User: What is the target, and where does the binder sit?

Expert: It is a TfoX N-terminal domain-containing protein from Saprospirales, possibly just one domain of it. The site is a largely helical surface with neighbouring strand and loop residues, mixing nonpolar and charged side chains.

User: Here is the target sequence: MAFSPDYLEFVLEQLEGFGPITHKKMFGGVGFYKDGLMFGGLMNGILHFKVDDQTRPEFIRRGMEPFAHGKTPKKLPTYYQVPVEIIEDRDELTAWAEKAYAAALTGKKK

The starting binder is this nanobody: DVQLVESGGGLVQPGGSLRLSCAASESISSIAVLAWYRQGPGEQRELVAVITRRGYTKYADSVKGRFTISRDNAKNMVYLLMSNLRPEDTAVYYCNRFDGEPWGQGTQVTVSS

A model of the two together, with the target as the first chain:
Amino acid sequence: MAFSPDYLEFVLEQLEGFGPITHKKMFGGVGFYKDGLMFGGLMNGILHFKVDDQTRPEFIRRGMEPFAHGKTPKKLPTYYQVPVEIIEDRDELTAWAEKAYAAALTGKKK
Amino acid sequence: DVQLVESGGGLVQPGGSLRLSCAASESISSIAVLAWYRQGPGEQRELVAVITRRGYTKYADSVKGRFTISRDNAKNMVYLLMSNLRPEDTAVYYCNRFDGEPWGQGTQVTVSS
């Protein structure tokens, strides 16, 4: 599986309004982190964001596919593809990234 | 490095209300997510509510419908309005941008039976 370095650069530029983030190569992709907490990444070359029960319906309504490796266990997917129209709009992408970060915070069983 | 100072706790009867305040030492307008946590006697600290810079909120199931988080970026304040309080809401409440660094002293809320 591959991702385009040019696409990674584009996504990082589109996320500038979200504030400082870091990224790390992962198995077959790139993880995106804020304050050490993963909120999304490039998975199969496509931008995905973390979701929770409040945000997942919007992704589904827009027809976005979850990240899954074949048949997964019975848990609901927690990463979904980000719609292209959101990625292309920096203000919208920032709002969605903030919600993804909030989902990551609440998804930790602390 | 922002310091967050909690206030507004106190003793309240079941069914009562309190408004907690969190004053920041620096601008919070760039902080993507702010949160309230609480720690009851002998318990681990738990996330109660979060609010994003643009006002998206999420609540723990145990407080949903009773608590309201808000932020005032201009005043560098975060608030937690607590309604219909129950004895199990008794805890020290903390405001923070992310778990782990550094926690303030918190503000004690005691709901007496």

Expert: Every structure and binding outcome here is computed from a model, not measured. Numbering runs sequentially along each chain, not by an antibody scheme. All mutations are in the binder, and each variant is compared with the incumbent, the best design so far.

User: Val33 in CDR1 rests against target Tyr101, Ala102 and Leu105. Would Val33 to Tyr be worth keeping?

Expert: No, predicted binding declines sharply, and no reliable pose emerges. A ring is probably too bulky for this spot against the helix.

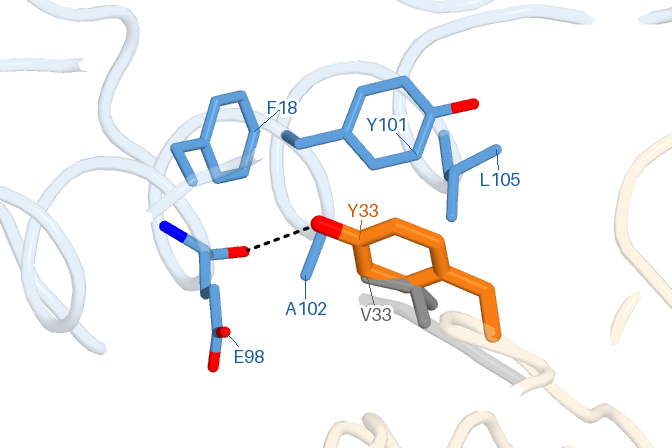
Val33 to Tyr near target Tyr101, Ala102 and Leu105, with the old side chain gray, the new one orange and target residues blue. In every panel, a dashed line is a polar contact in that particular model; the text follows the consensus of the predictions, so the two can differ.

User: Ala32 touches target Tyr101, while Gly100 in CDR3 has no steady partner. Is Ala32 to Pro with Gly100 to Lys a gain in affinity?

Expert: No, predicted affinity falls. Pro32 meets target Phe18 and Glu98, and Lys100 forms a salt bridge with target Asp35. However, binder Arg54 trades its bridge to target Glu98 for one to Asp91. That rearrangement may outweigh the new contacts.

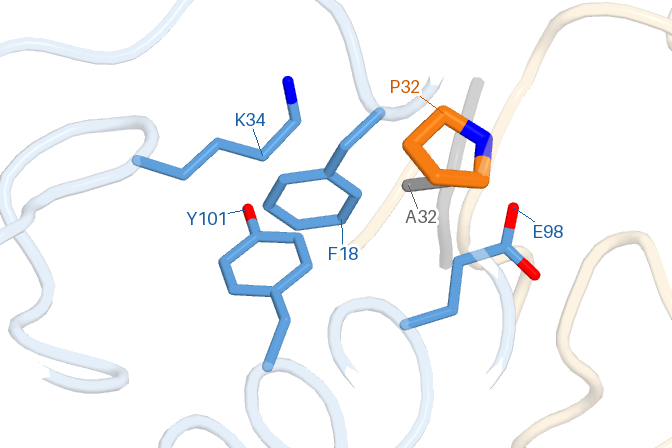
Ala32 to Pro near target Phe18, Glu98 and Tyr101.

User: Binder Glu101 in CDR3 makes no lasting target contact. Where does Glu101 to Gly land?

Expert: Far below the incumbent in predicted binding, without a dependable pose. The contacts don't explain this, though glycine might loosen the loop.

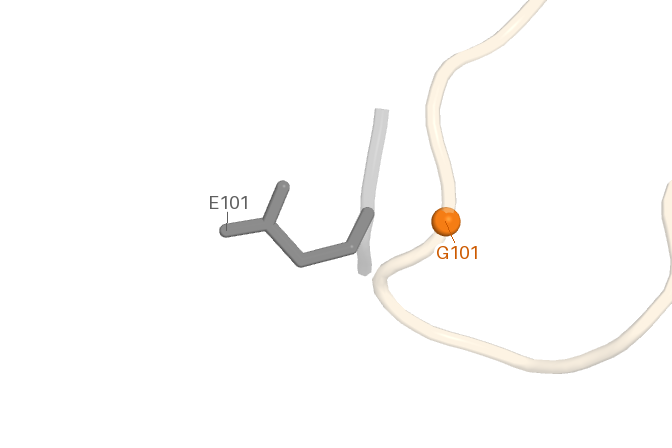
Glu101 to Gly, with no target residue near enough to draw.

User: In CDR2, Arg53 bridges to target Glu98 and hydrogen-bonds to the target's Gly17 backbone. Tyr56 hydrogen-bonds to target Gln54 and lies against Thr55 and Lys99, while Tyr59 grazes that glutamine. Do Arg53 to Leu, Tyr56 to Leu and Tyr59 to Asp weaken the interaction?

Expert: Yes, the modelled interaction is much weaker, with no convincing placement. Leucine side chains cannot make those polar bonds, but the blame cannot be assigned to one mutation.

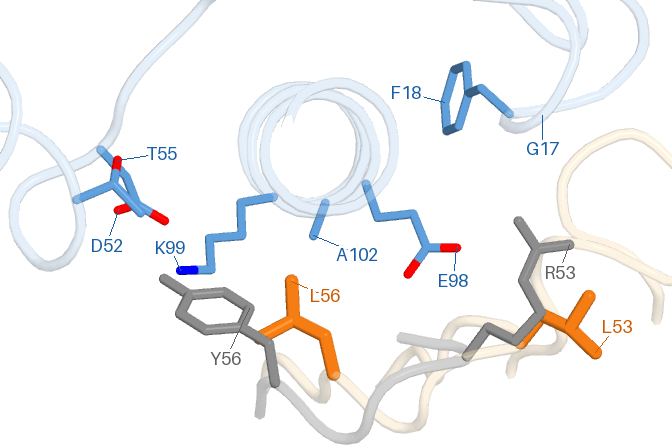
Arg53 to Leu and Tyr56 to Leu near target Gly17, Thr55, Glu98 and Lys99.

User: Arg54 lies along target Thr94 and Ala95 and bridges to Glu98. Does Arg54 to Pro cost us anything?

Expert: Yes, much predicted binding is lost, and the pose becomes uncertain. Proline lacks the reach to cover that helix surface and may distort CDR2.

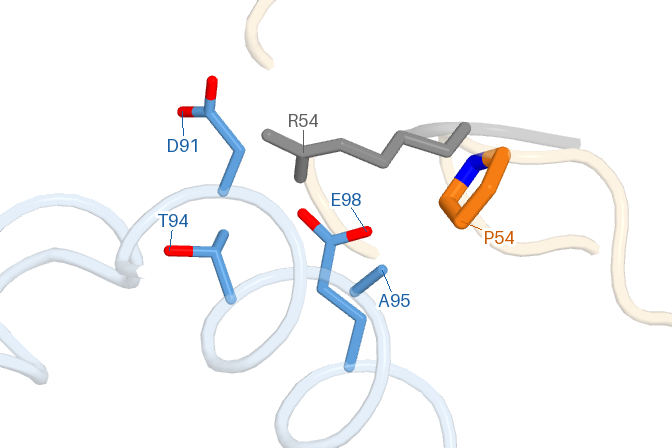
Arg54 to Pro near target Thr94, Ala95 and Glu98.

User: Thr52, like Arg54, contacts target Glu98, and Arg97 in CDR3 brushes target Asp35 and Tyr101. How do Thr52 to Glu, Arg54 to Tyr and Arg97 to Tyr affect recognition?

Expert: Predicted recognition suffers badly, leaving no trustworthy pose. Placing an acid beside target Glu98 could be repulsive, although that mutation is not isolated.

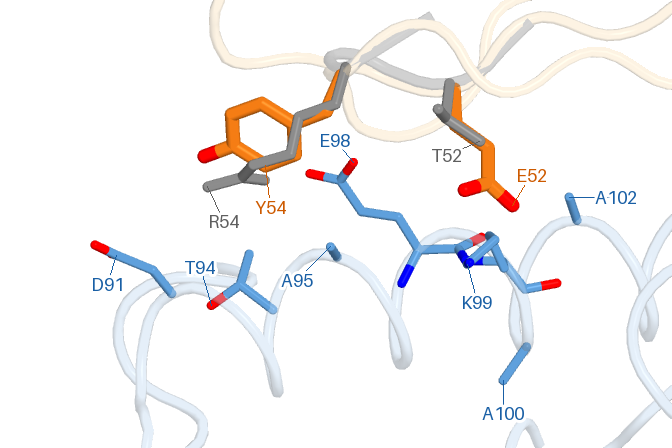
Thr52 to Glu and Arg54 to Tyr, overlaid on the earlier pose, near target Ala95, Glu98 and Lys99.

User: Phe98 in CDR3 sits against target Leu37 and Leu105. Would Phe98 to Leu be worth adopting alongside Thr52 to Val and Tyr56 to Leu, at the contacts with target Glu98 and Gln54?

Expert: No, computed binding drops steeply, and the binder finds no settled position. Removing two hydroxyls from CDR2 may matter, but the three effects are inseparable.

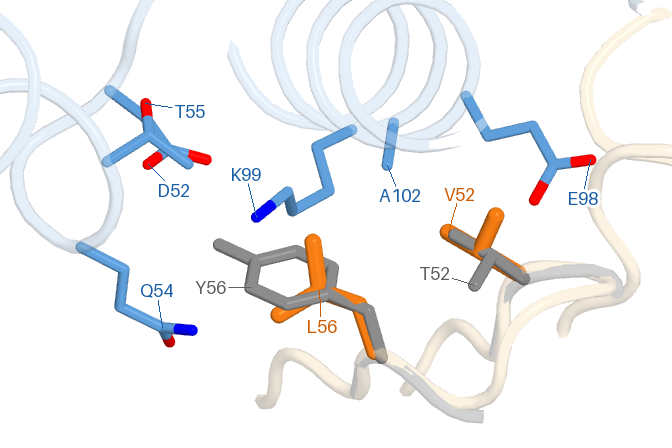
Thr52 to Val and Tyr56 to Leu, overlaid on the earlier pose, near target Gln54, Glu98 and Lys99.

User: Is Arg54 to Tyr with Phe98 to Ser a gain in affinity? These replace the bridge from Arg54 to target Glu98 and the ring against target Leu37 and Leu105.

Expert: Yes, predicted affinity improves, and this becomes the incumbent. Tyr54 lies against target Ala95 and Glu98, while Ser98 hydrogen-bonds to target Asp35. Binder Ala32 and the Arg53 backbone also gain contacts with target Glu98. The pair may let the loops settle better against the target.

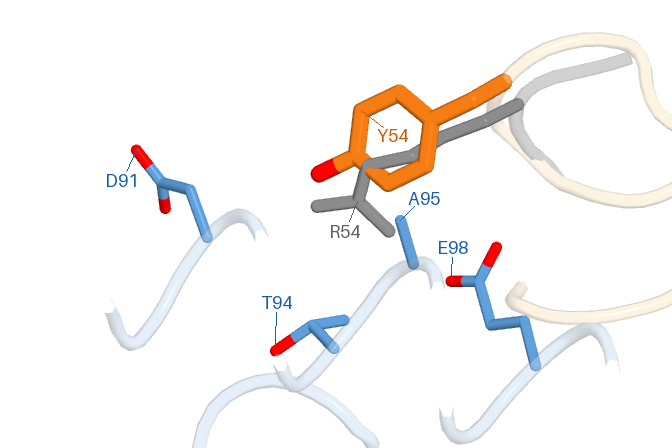
Arg54 to Tyr near target Thr94, Ala95 and Glu98.

User: Thr52 and Tyr54 both touch target Glu98. Where does Thr52 to Arg with Tyr54 to Arg land?

Expert: Far below the incumbent in the prediction, with no credible pose. Arginine has already been accommodated at 54, so crowding at 52 is the likelier cause, despite the complementary charge.

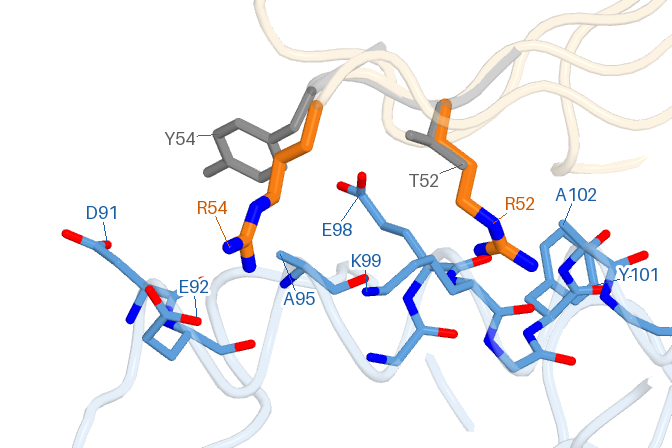
Thr52 to Arg and Tyr54 to Arg, overlaid on the earlier pose, near target Ala95, Glu98 and Ala102.

User: Thr52 meets target Glu98, and the Thr57 backbone hydrogen-bonds to target Gln54. Do Thr52 to Ala and Thr57 to Val weaken the interaction?

Expert: Yes, it is predicted to weaken. Val57 keeps the backbone bond, but Ala52 hardly reaches target Glu98. Binder Tyr56 switches its hydrogen bond from target Gln54 to Asp52, and framework Leu47 loses target Leu105. Alanine may leave too little support at 52.

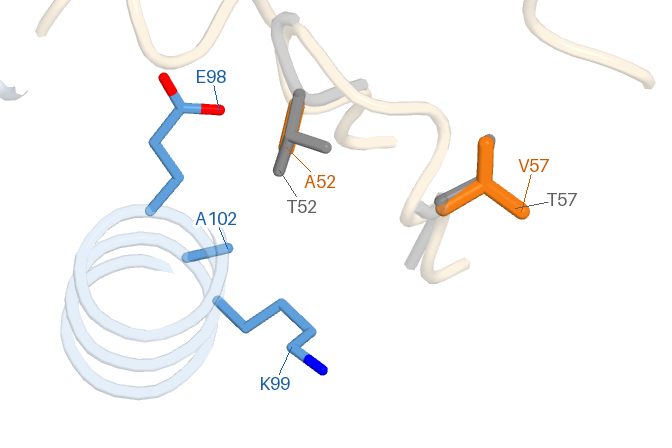
Thr52 to Ala and Thr57 to Val near target Glu98, Lys99 and Ala102.

User: Arg53 bonds to the target's Gly17 backbone and holds target Glu98 by both a salt bridge and a backbone hydrogen bond. Does Arg53 to Ser cost us anything?

Expert: No, it gains predicted binding and becomes the incumbent, keeping Tyr54 and Ser98. Ser53 retains the backbone bond to target Glu98 and adds a side-chain hydrogen bond there. A short hydroxyl may engage that acid with less loss of flexibility than arginine.

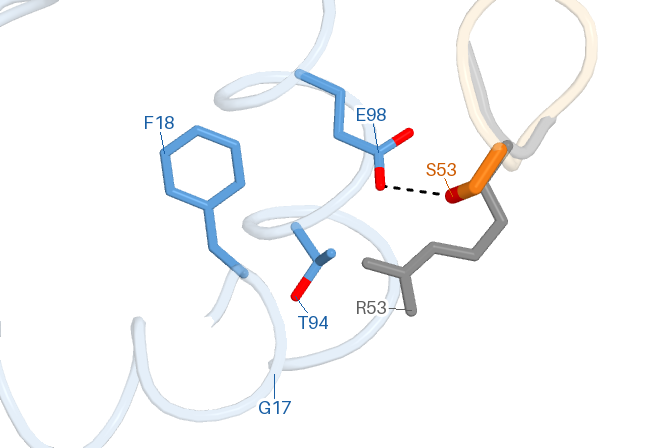
Arg53 to Ser near target Gly17, Phe18 and Glu98.

User: Val50 in CDR2 touches target Thr106, and Ser53 bonds to target Glu98. What do Val50 to Ile and Ser53 to Leu do to recognition?

Expert: Modelled recognition suffers greatly. Ile50 now contacts target Ala102 and Leu105, while Leu53 keeps only its backbone bond. Binder Thr52 gains a hydrogen bond to target Glu98, yet losing the serine hydroxyl or adding bulk apparently matters more.

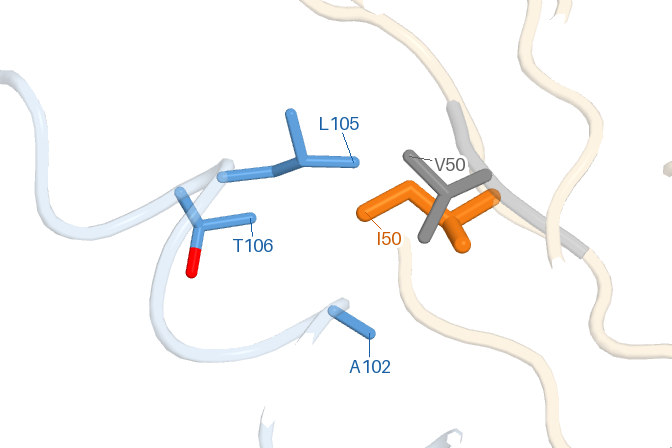
Val50 to Ile near target Ala102, Leu105 and Thr106.

User: Tyr54 covers target Ala95 and Glu98, Asp99 in CDR3 sits near the like-charged target Asp35, and Gly100 has no stable contact. Would Tyr54 to Arg, Asp99 to Pro and Gly100 to Leu be worth keeping?

Expert: Yes, predicted binding improves, and all three join the incumbent. Arg54 regains its bridge to target Glu98, Pro99 meets target Leu105, and Leu100 leans on target Asp35. Added packing and one fewer acid plausibly help, although binder Glu101 now approaches target Asp35. No single mutation can take the credit.

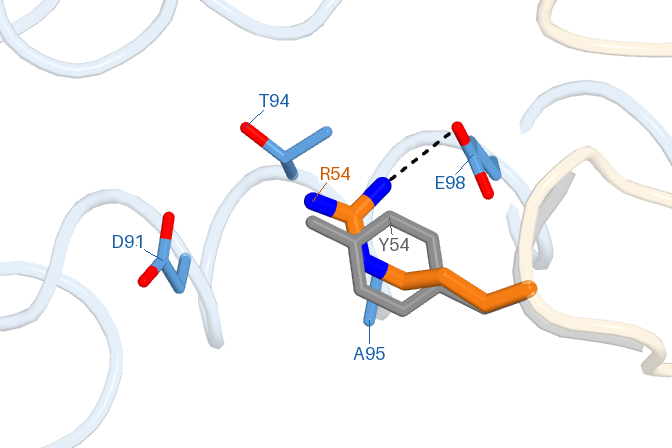
Tyr54 to Arg near target Thr94, Ala95 and Glu98.

User: Thr57 bonds to target Gln54 through its backbone, and Pro99 touches target Leu105. Is Thr57 to Val with Pro99 to Gln a gain in affinity?

Expert: No, predicted affinity is about the same, so the incumbent stays. The backbone bond survives, and Gln99 touches target Leu37 as well as Leu105, while binder Lys58 loses its hydrogen bond to target Thr106. Both positions seem tolerant, which points to Ala52 as the earlier problem when paired with Val57.

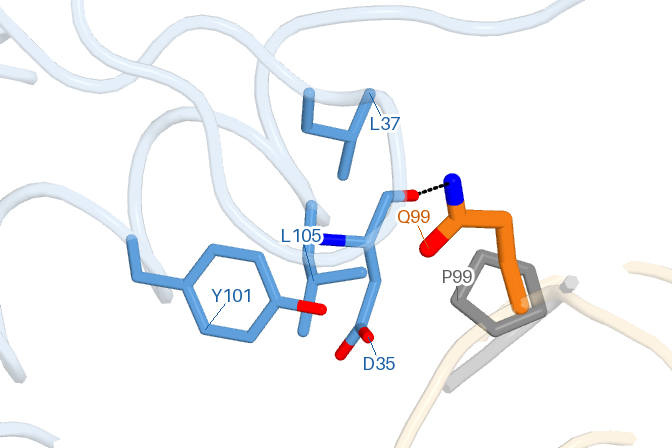
Pro99 to Gln near target Asp35, Leu37 and Leu105.

User: Thr52 still sits against target Glu98. Where does Thr52 to Trp land?

Expert: Far below the incumbent in predicted binding, with no secure pose. The large ring probably cannot fit between CDR2 and the helix.

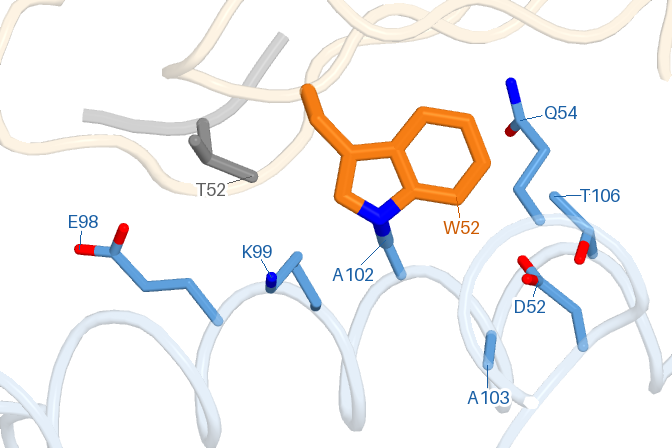
Thr52 to Trp near target Glu98, Lys99 and Ala102.

User: Tyr56 hydrogen-bonds to target Gln54 and lies against Thr55 and Lys99. Does Tyr56 to Lys weaken the interaction?

Expert: Yes, the predicted interaction weakens severely, and no clear pose remains. Lysine, like leucine earlier, lacks the ring and hydroxyl that seem to suit this spot. It may also repel target Lys99.

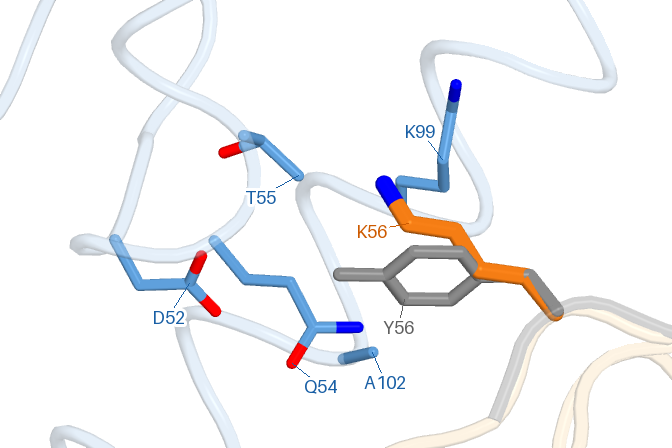
Tyr56 to Lys, overlaid on the earlier pose, near target Gln54, Thr55 and Lys99.

User: Which design is best overall?

Expert: The one carrying Arg53 to Ser, Phe98 to Ser, Asp99 to Pro and Gly100 to Leu, with Arg54 restored. It is predicted to bind far better than the start, with a confidently modelled interface.

Its sequence is: DVQLVESGGGLVQPGGSLRLSCAASESISSIAVLAWYRQGPGEQRELVAVITSRGYTKYADSVKGRFTISRDNAKNMVYLLMSNLRPEDTAVYYCNRSPLEPWGQGTQVTVSS

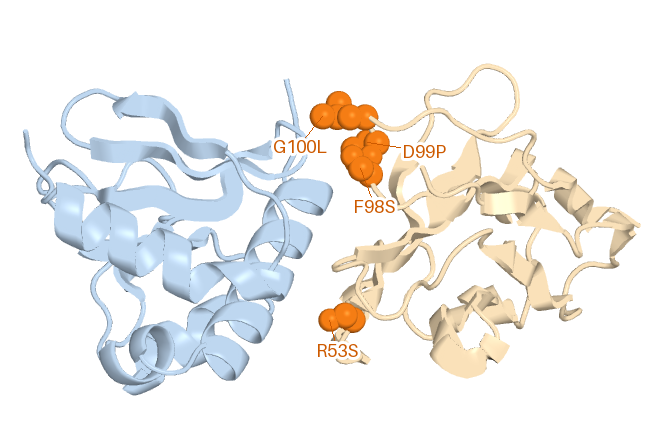
The whole final complex, with the target pale blue, the binder pale orange and side chains that differ from the start as orange spheres.

User: What does this target want from a binder?

Expert: The predictions favor a CDR2 that surrounds target Glu98, with compact Thr52, hydrogen-bonding Ser53 and a long side chain at 54, either arginine or tyrosine. They favor keeping Tyr56 and the position 57 backbone against target Gln54. Binder Lys58, never mutated, pairs with target Asp52.

Along target Tyr101, Leu105 and Thr106, modest nonpolar side chains such as binder Val33 and Leu47 supply the packing. In CDR3, the favored combination is Ser98, proline or glutamine at 99, and Leu100, facing target Asp35 and Leu105.

The predictions argue against bulk at binder positions 33 and 52, proline at 54, lysine at 56 and glycine at 101. Leucine at 53 or 56 is also suspect, though it appears only in combinations.